The target was glutathione peroxidase.

Target sequence: MTEPETTPPVETVAAGDVPPDHLAINPRSPHFDAEKLRRGIGIRFKGVVRNNVEEYCISEGWVRVQAGRTTDRKGNPLTLKLTGPVEAWYEDLGENPPVAKI

Starting minibinder sequence: SEEEVERFIQQFPPELREEARRYFRAMVILMAAKNPRIRRRYERTMRRLIRENFPDNPELWDRFFELAMRVAKKIVREAEEAAAQ

Co-folded model of the target and the binder:
Amino acid sequence: MTEPETTPPVETVAAGDVPPDHLAINPRSPHFDAEKLRRGIGIRFKGVVRNNVEEYCISEGWVRVQAGRTTDRKGNPLTLKLTGPVEAWYEDLGENPPVAKI
Amino acid sequence: SEEEVERFIQQFPPELREEARRYFRAMVILMAAKNPRIRRRYERTMRRLIRENFPDNPELWDRFFELAMRVAKKIVREAEEAAAQ
């Protein structure tokens, strides 16, 4: 007996060498991890690969993206939190890397 | 060198020095990525985030980031030389 748990539920089902559930590229974030980030993180959101993701959470199903160079009325950088299915993989693994997803 | 980095950190206000050390380590790790496309992406991102987080003296932070890139380049070169033995 090597598999005591069932695996359907709310948590990400990671197989193999995959990124963590939650990462951010802002060093001020508690989810920043430079060693993981330096491998390159591919993101697919709602089925579409995105290059502008600054933070993601697979289990909660969202990404945070910067909307170009625009700012809000207060001068803060404009970022958007988008809700939907998130998949992530390491970009240093070549073709068909394992994918972290729900 | 670590001594060069500490001398540079002394140019920051005392209250920012620990954060500057933390950012430096992060910048070196990211700029030591093997894939040059990943390095270029993170260079752009880090320069932007530094400007957003520390707008008061961007030239000091730019020079600090240049130092981190030099350190990272040395690390990459040394790792490549060791692998070639």

Every structure, and every verdict on whether a substitution strengthened, weakened or preserved binding, was computed rather than measured.

## Candidate 1: position 23

The binder first received glutamate in place of Tyr23, a second-helix residue that lay against the target's Pro27 and Arg28. Predicted binding fell sharply, and the starting design remained the current lead. The variant could not be placed reliably on the target. Glutamate might have paired with the arginine, but this patch apparently needed the broad face of a ring.

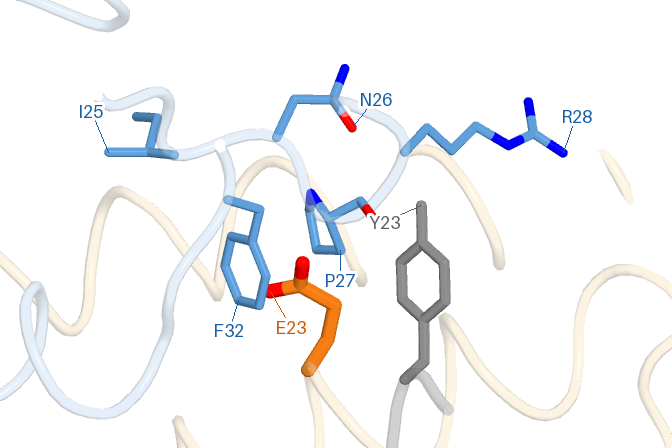
Glutamate (orange) in place of Tyr23 (gray), laid onto the earlier pose, with target residues including Pro27 and Arg28 in blue. Throughout, dashed lines are the polar contacts of just the one model drawn; the description keeps to bonds found in a majority of the models.

## Candidate 2: position 32

Glutamine was tried in place of Ala32, which grazed the target's Arg38. The variant behaved as an improved binder in the prediction and became the current lead. The glutamine also only grazed that arginine, so its own contacts did not explain the gain. Elsewhere, binder Arg41 traded a salt bridge with target Glu91 for hydrogen bonds to the target backbone at Asn51 and Val53.

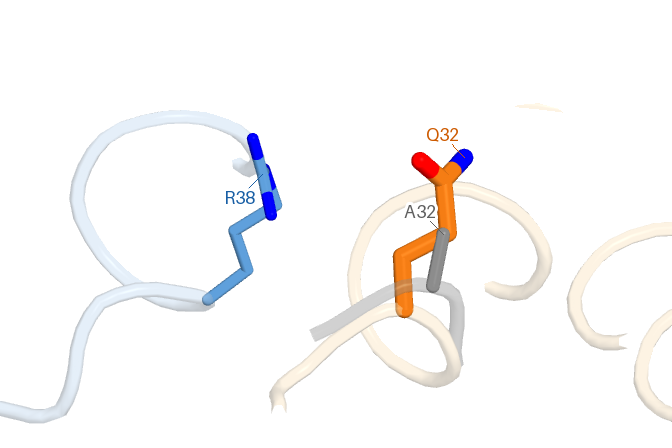
Glutamine in place of Ala32, beside target Arg38.

## Candidate 3: position 29

This candidate had valine in place of Ile29, which rested on the target's helical residues Ala34, Glu35 and Arg38. The substitution was predicted to be neutral for binding and was not kept. Valine reached the same partners, suggesting that isoleucine's extra carbon added little.

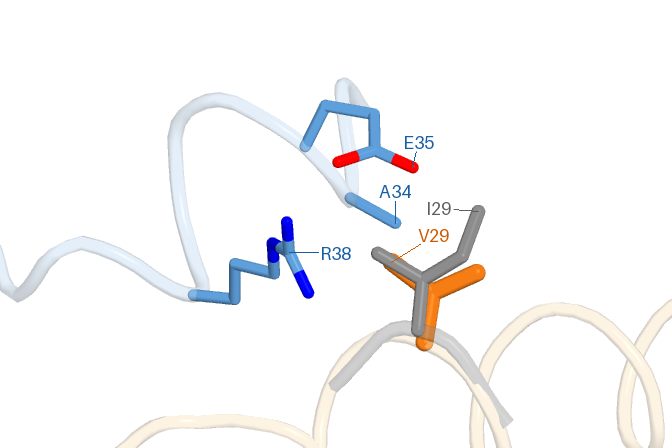
Valine in place of Ile29, with target Ala34, Glu35 and Arg38.

## Candidate 4: positions 48, 49 and 52

The binder's third helix received proline in place of Arg48, asparagine in place of Leu49 and aspartate in place of Glu52. On the target, the arginine had formed a salt bridge with Glu54 and a hydrogen bond to Gln66, the leucine had touched Asn26, and the glutamate had met Asn76 and Pro77.

Computed binding was reduced, and the current lead stood. Neither proline nor asparagine held a lasting contact, and aspartate merely brushed target Asn76. The shorter reach probably cost this stretch its grip, and proline may also have strained the helix.

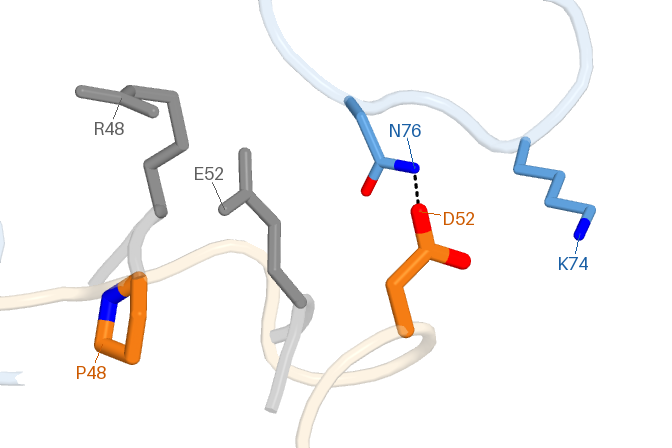
Proline in place of Arg48 and aspartate in place of Glu52, near target Lys74 and Asn76, with the old binder laid onto the new pose.

## Candidate 5: position 42

Tryptophan was introduced in place of Tyr42, which lay against target Ile25 and Leu37 and hydrogen-bonded to the latter's backbone. The variant was modelled as equivalent to the current lead and was set aside. Tryptophan reproduced these contacts, plausibly because it too combines an aromatic surface with a hydrogen-bond donor.

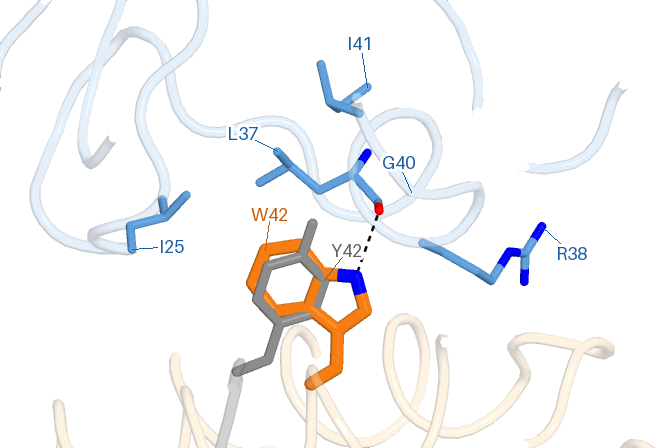
Tryptophan in place of Tyr42, with target residues including Ile25 and Leu37.

## Candidate 6: positions 19, 26 and 45

Here the binder carried tryptophan in place of Glu19 and isoleucine in place of both Ala26 and Thr45. The glutamate had formed a salt bridge with target Arg28, while the alanine and threonine had touched target Phe32 and Ile25, respectively.

The combination was predicted to be highly detrimental to binding and was dropped. Tryptophan found no stable partner, whereas both isoleucines kept the old contacts and binder Ile26 added target Pro27. The lost charge pair or crowding at position 26 could have been responsible.

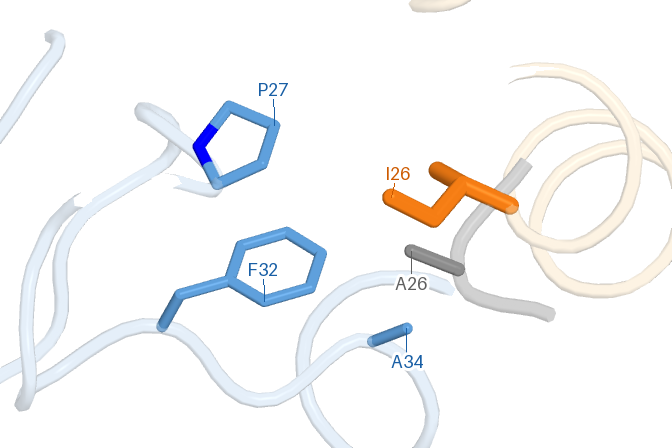
Isoleucine in place of Ala26, with target Pro27, Phe32 and Ala34.

## Candidate 7: positions 26, 37 and 42

Glycine in place of Ala26 accompanied tyrosine in place of Arg37 and leucine in place of Tyr42. On the target, the alanine had met Phe32, the arginine had skimmed Asn51, and the original tyrosine had engaged Ile25 and Leu37.

Predicted binding dropped steeply, and the candidate was discarded. No dependable arrangement of the complex emerged. Glycine may have loosened the helix, and leucine's side chain could not have supplied tyrosine's hydrogen bond, but the effects were not separable.

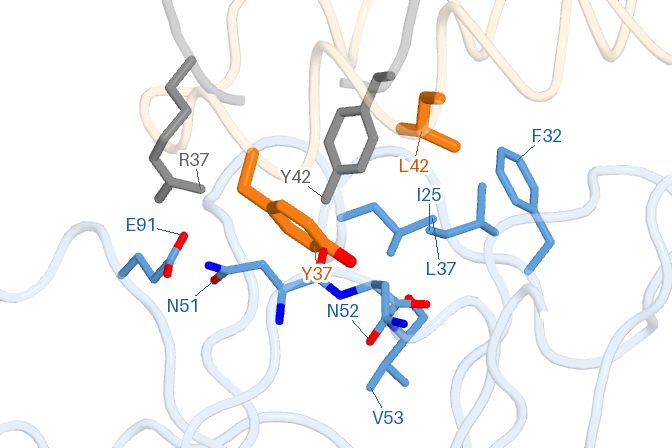
Leucine in place of Tyr42 and tyrosine in place of Arg37, laid onto the earlier pose near target Ile25, Leu37 and Asn51.

## Candidate 8: positions 22, 23 and 53

The substitutions were aspartate in place of Arg22, phenylalanine in place of Tyr23 and methionine in place of Asn53. The arginine had sat near the like charge of target Arg28, to which the asparagine hydrogen-bonded, and the tyrosine had covered target Pro27.

The variant behaved as a compromised binder in the model and was not kept. Phenylalanine preserved the proline contact, aspartate made no lasting contact, and methionine lay against target Arg28 with a backbone hydrogen bond. Removing that arginine's polar side-chain partner may have outweighed any relief from repulsion.

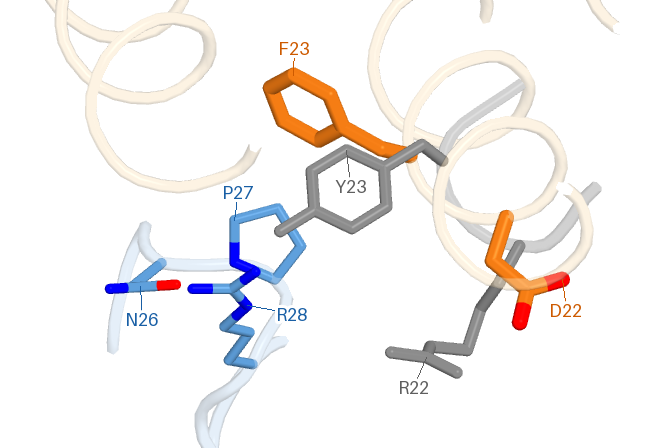
Phenylalanine in place of Tyr23 and aspartate in place of Arg22, with target Asn26, Pro27 and Arg28.

## Candidate 9: positions 30, 41 and 42

This candidate combined valine in place of Leu30, glutamine in place of Arg41 and glutamate in place of Tyr42. The leucine and tyrosine had together covered target Ile25, Phe32, Ala34 and Leu37, while the arginine bonded to the target backbone.

The set was predicted to be severely detrimental to binding, so the current lead stayed. Valine retained only target Ala34, glutamate retained only target Leu37, and glutamine scarcely reached target Asn52. Poorer coverage of the hydrophobic patch and the lost hydrogen bonds probably both contributed.

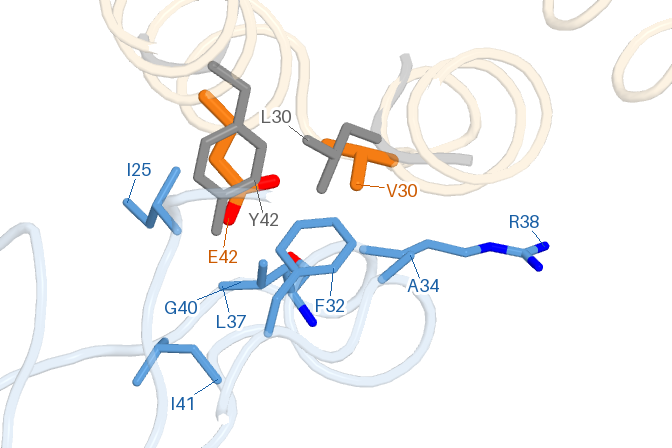
Valine in place of Leu30 and glutamate in place of Tyr42, with target residues including Phe32, Ala34 and Leu37.

## Candidate 10: positions 32, 33 and 48

The binder received histidine in place of Gln32, glutamate in place of Ala33 and leucine in place of Arg48. The first two positions had bordered target Arg38, and the third had engaged target Glu54, Gln66 and Pro77.

Computed binding was greatly reduced, and none of these substitutions was retained. The binder's placement was too uncertain to assign contacts. Loss of the salt bridge at position 48 and extra bulk at position 33 were both plausible causes.

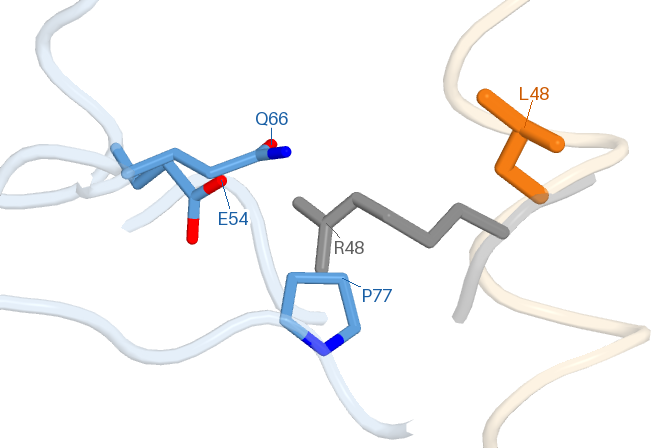
Leucine in place of Arg48, laid onto the earlier pose beside target Glu54, Gln66 and Pro77.

## Candidate 11: position 33

Lysine alone was tried in place of Ala33, a loop residue nestled against target Arg38. The variant was modelled as a badly compromised binder and was rejected. Lysine formed a salt bridge with target Glu91, but the binder shifted, and its Leu30 left target Ala34 and Leu37. The new charge pair apparently came at the expense of more valuable packing.

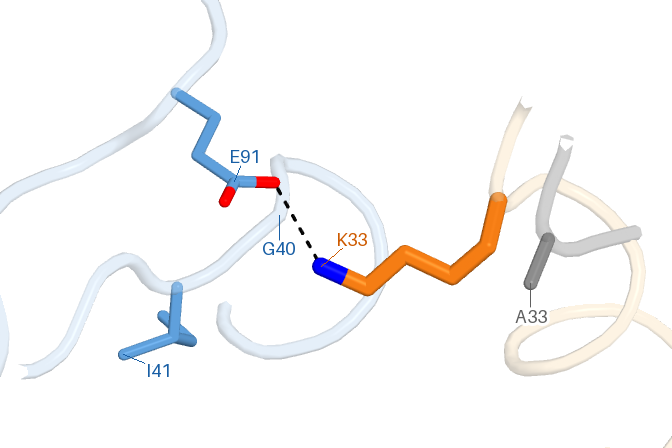
Lysine in place of Ala33, near target Gly40, Ile41 and Glu91, with the old binder laid onto the new pose.

## Candidate 12: positions 38, 41 and 45

The third helix took leucine in place of Ile38, tryptophan in place of Arg41 and valine in place of Thr45. On the target, the old residues had met Gly40, the backbone of Asn51 and Val53, and Ile25, respectively.

Together the substitutions were predicted to be beneficial for binding, and this candidate became the current lead. Tryptophan spread across target Ile25, Asn52, Glu54 and Gln66, leucine kept the glycine contact, and valine added target Glu54. The broad indole ring was a likely contributor, although this candidate did not isolate it.

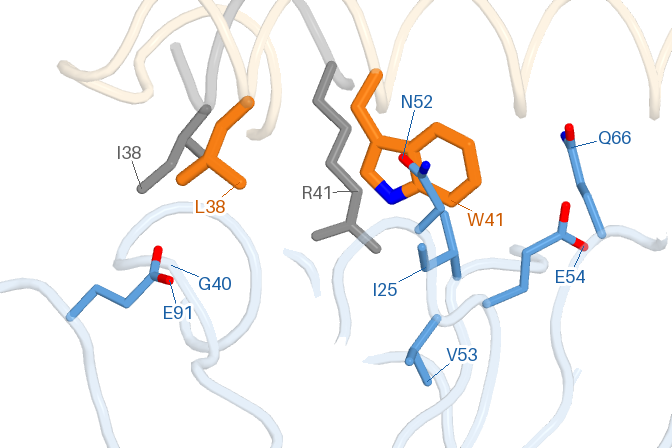
Tryptophan in place of Arg41 and leucine in place of Ile38, with target residues including Ile25, Gly40, Glu54 and Gln66.

## Candidate 13: positions 19, 29 and 33

Phenylalanine in place of Glu19 came with leucine in place of Ile29 and glycine in place of Ala33. The glutamate had paired with target Arg28, and the other two had rested on the target helix bearing Arg38.

Predicted binding was much weaker, and the current lead was retained. The model settled on no reliable complex. Phenylalanine could not have kept the salt bridge, and altered branching or a more flexible loop may have compounded the loss.

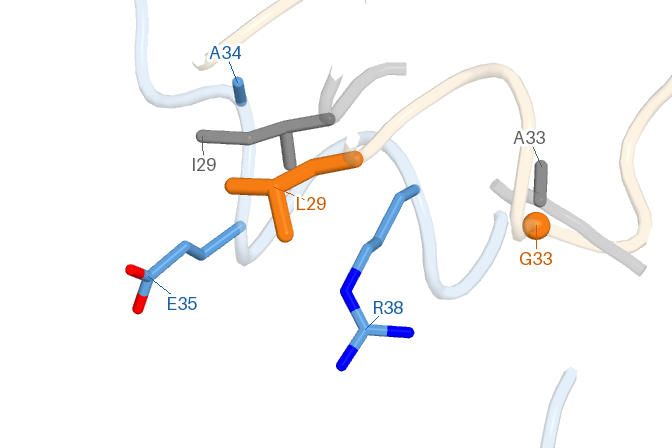
Leucine in place of Ile29 and glycine in place of Ala33, with target Ala34, Glu35 and Arg38.

## Candidate 14: position 23

Phenylalanine in place of Tyr23, which lay on target Pro27, was now tested alone. The variant behaved much like the current lead in the prediction and was not adopted. The new ring contacted target Pro27 and Arg28, suggesting that the hydroxyl was dispensable and that the loss in candidate 8 arose from its other substitutions.

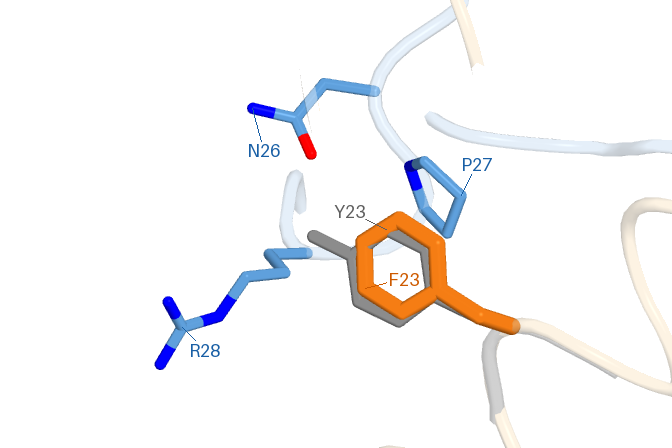
Phenylalanine in place of Tyr23, with target Asn26, Pro27 and Arg28.

## Candidate 15: position 19

Aspartate was introduced in place of Glu19, the salt-bridge partner of target Arg28. The substitution was predicted to be neutral for binding, and glutamate stayed. The bridge survived the shortening, so charge seemed to matter more here than length.

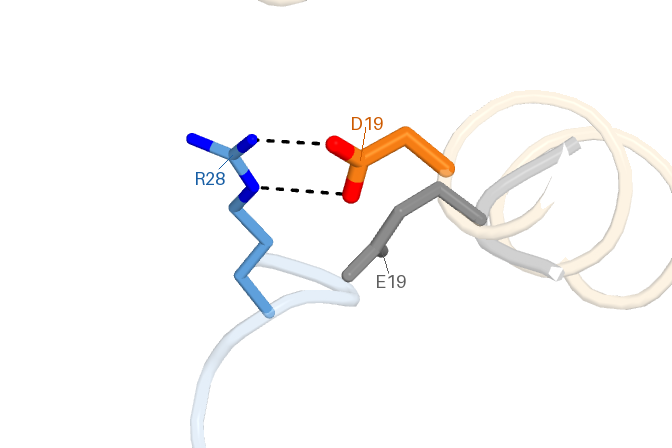
Aspartate in place of Glu19, beside target Arg28.

## Candidate 16: positions 38, 48 and 53

This candidate carried histidine in place of Leu38, lysine in place of Arg48 and glutamate in place of Asn53. On the target, the leucine had touched Gly40, the arginine had engaged Glu54 and Pro77, and the asparagine had hydrogen-bonded to Arg28.

Computed binding improved, making this the current lead. Histidine added contact with target Ile41 and a hydrogen bond to target Glu91. Lysine kept arginine's partners and hydrogen-bonded to target Thr79, while glutamate formed a salt bridge with target Arg28. Better polar complementarity probably explained the gain, though no single substitution could be credited.

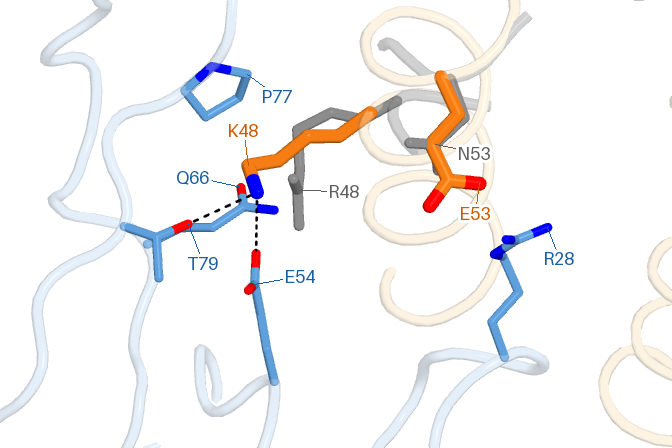
Lysine in place of Arg48 and glutamate in place of Asn53, with target residues including Arg28, Glu54 and Thr79.

## Candidate 17: position 41

Arginine returned in place of Trp41, which by then covered target Ile25, Asn52, Val53, Glu54 and Gln66. The variant was modelled as a compromised binder, so tryptophan stayed. Arginine hydrogen-bonded to the target backbone at Asn51 and Val53 but lay against only Asn52. This single reversal suggested that the site valued broad packing above an additional hydrogen bond.

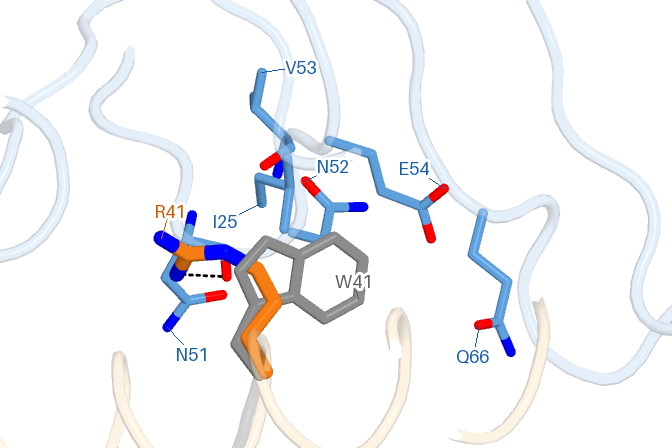
Arginine in place of Trp41, with target residues including Asn51, Asn52 and Val53.

## Candidate 18: position 23

Phenylalanine was again tried in place of Tyr23, which now touched target Pro27 and Arg28. It was predicted to be neutral for binding and was not carried forward. Both contacts persisted, again pointing to the ring as the useful feature.

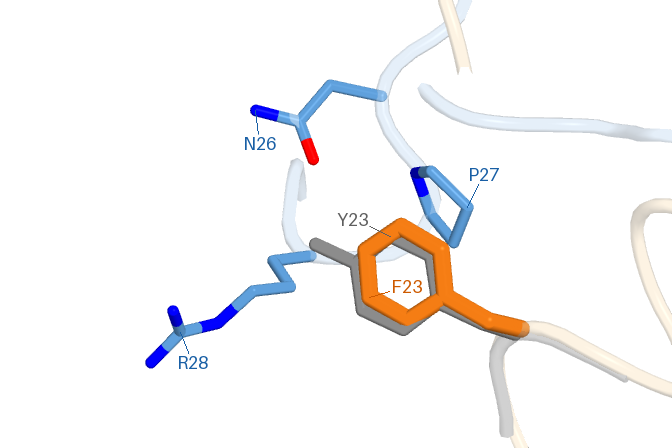
Phenylalanine in place of Tyr23, beside target Asn26, Pro27 and Arg28.

## What the predictions favored

Candidate 16 was the best design overall, with a confidently modelled interface and far better predicted binding than the start. It carried the new residues Gln32, His38, Trp41, Val45, Lys48 and Glu53.

Final sequence: SEEEVERFIQQFPPELREEARRYFRAMVILMQAKNPRHRRWYERVMRKLIREEFPDNPELWDRFFELAMRVAKKIVREAEEAAAQ

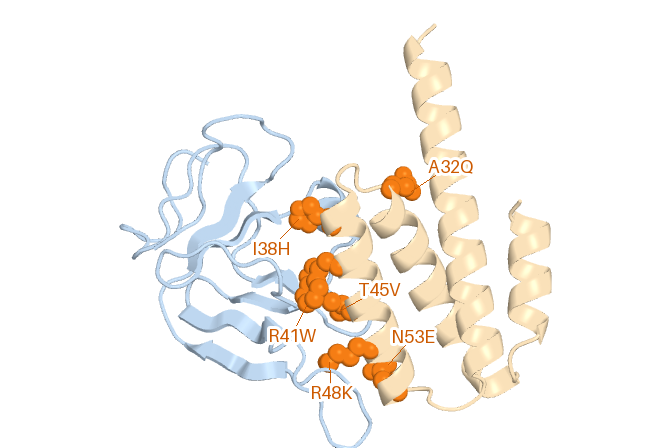
The final complex, with the target pale blue, the binder pale orange and the side chains that differ from the start as orange spheres.

The predictions favored a binder that covered the target's Ile25, Pro27, Phe32 and Leu37 with aromatic and aliphatic side chains. On the binder, this meant tyrosine or phenylalanine at position 23, tryptophan at 41, and tyrosine or tryptophan at 42, with isoleucine or valine at 29 against the target helix. Binder Ala26 and Leu30 also appeared useful, although they were only changed alongside other residues.

Around this core, the favored designs matched the target's polar groups. Acidic residues at binder positions 19 and 53 faced target Arg28, a basic residue at 48 faced target Glu54, and histidine at 38 hydrogen-bonded to target Glu91. Glutamine was preferred to alanine at binder position 32, for no clear structural reason.

The predictions argued against glutamate in place of the ring at binder position 23 and against a long, charged side chain at 33, where alanine fared best. Less directly, the combined substitutions warned against putting proline or glycine into the contact helices, shrinking the core side chains, or replacing salt-bridge partners with hydrophobic residues.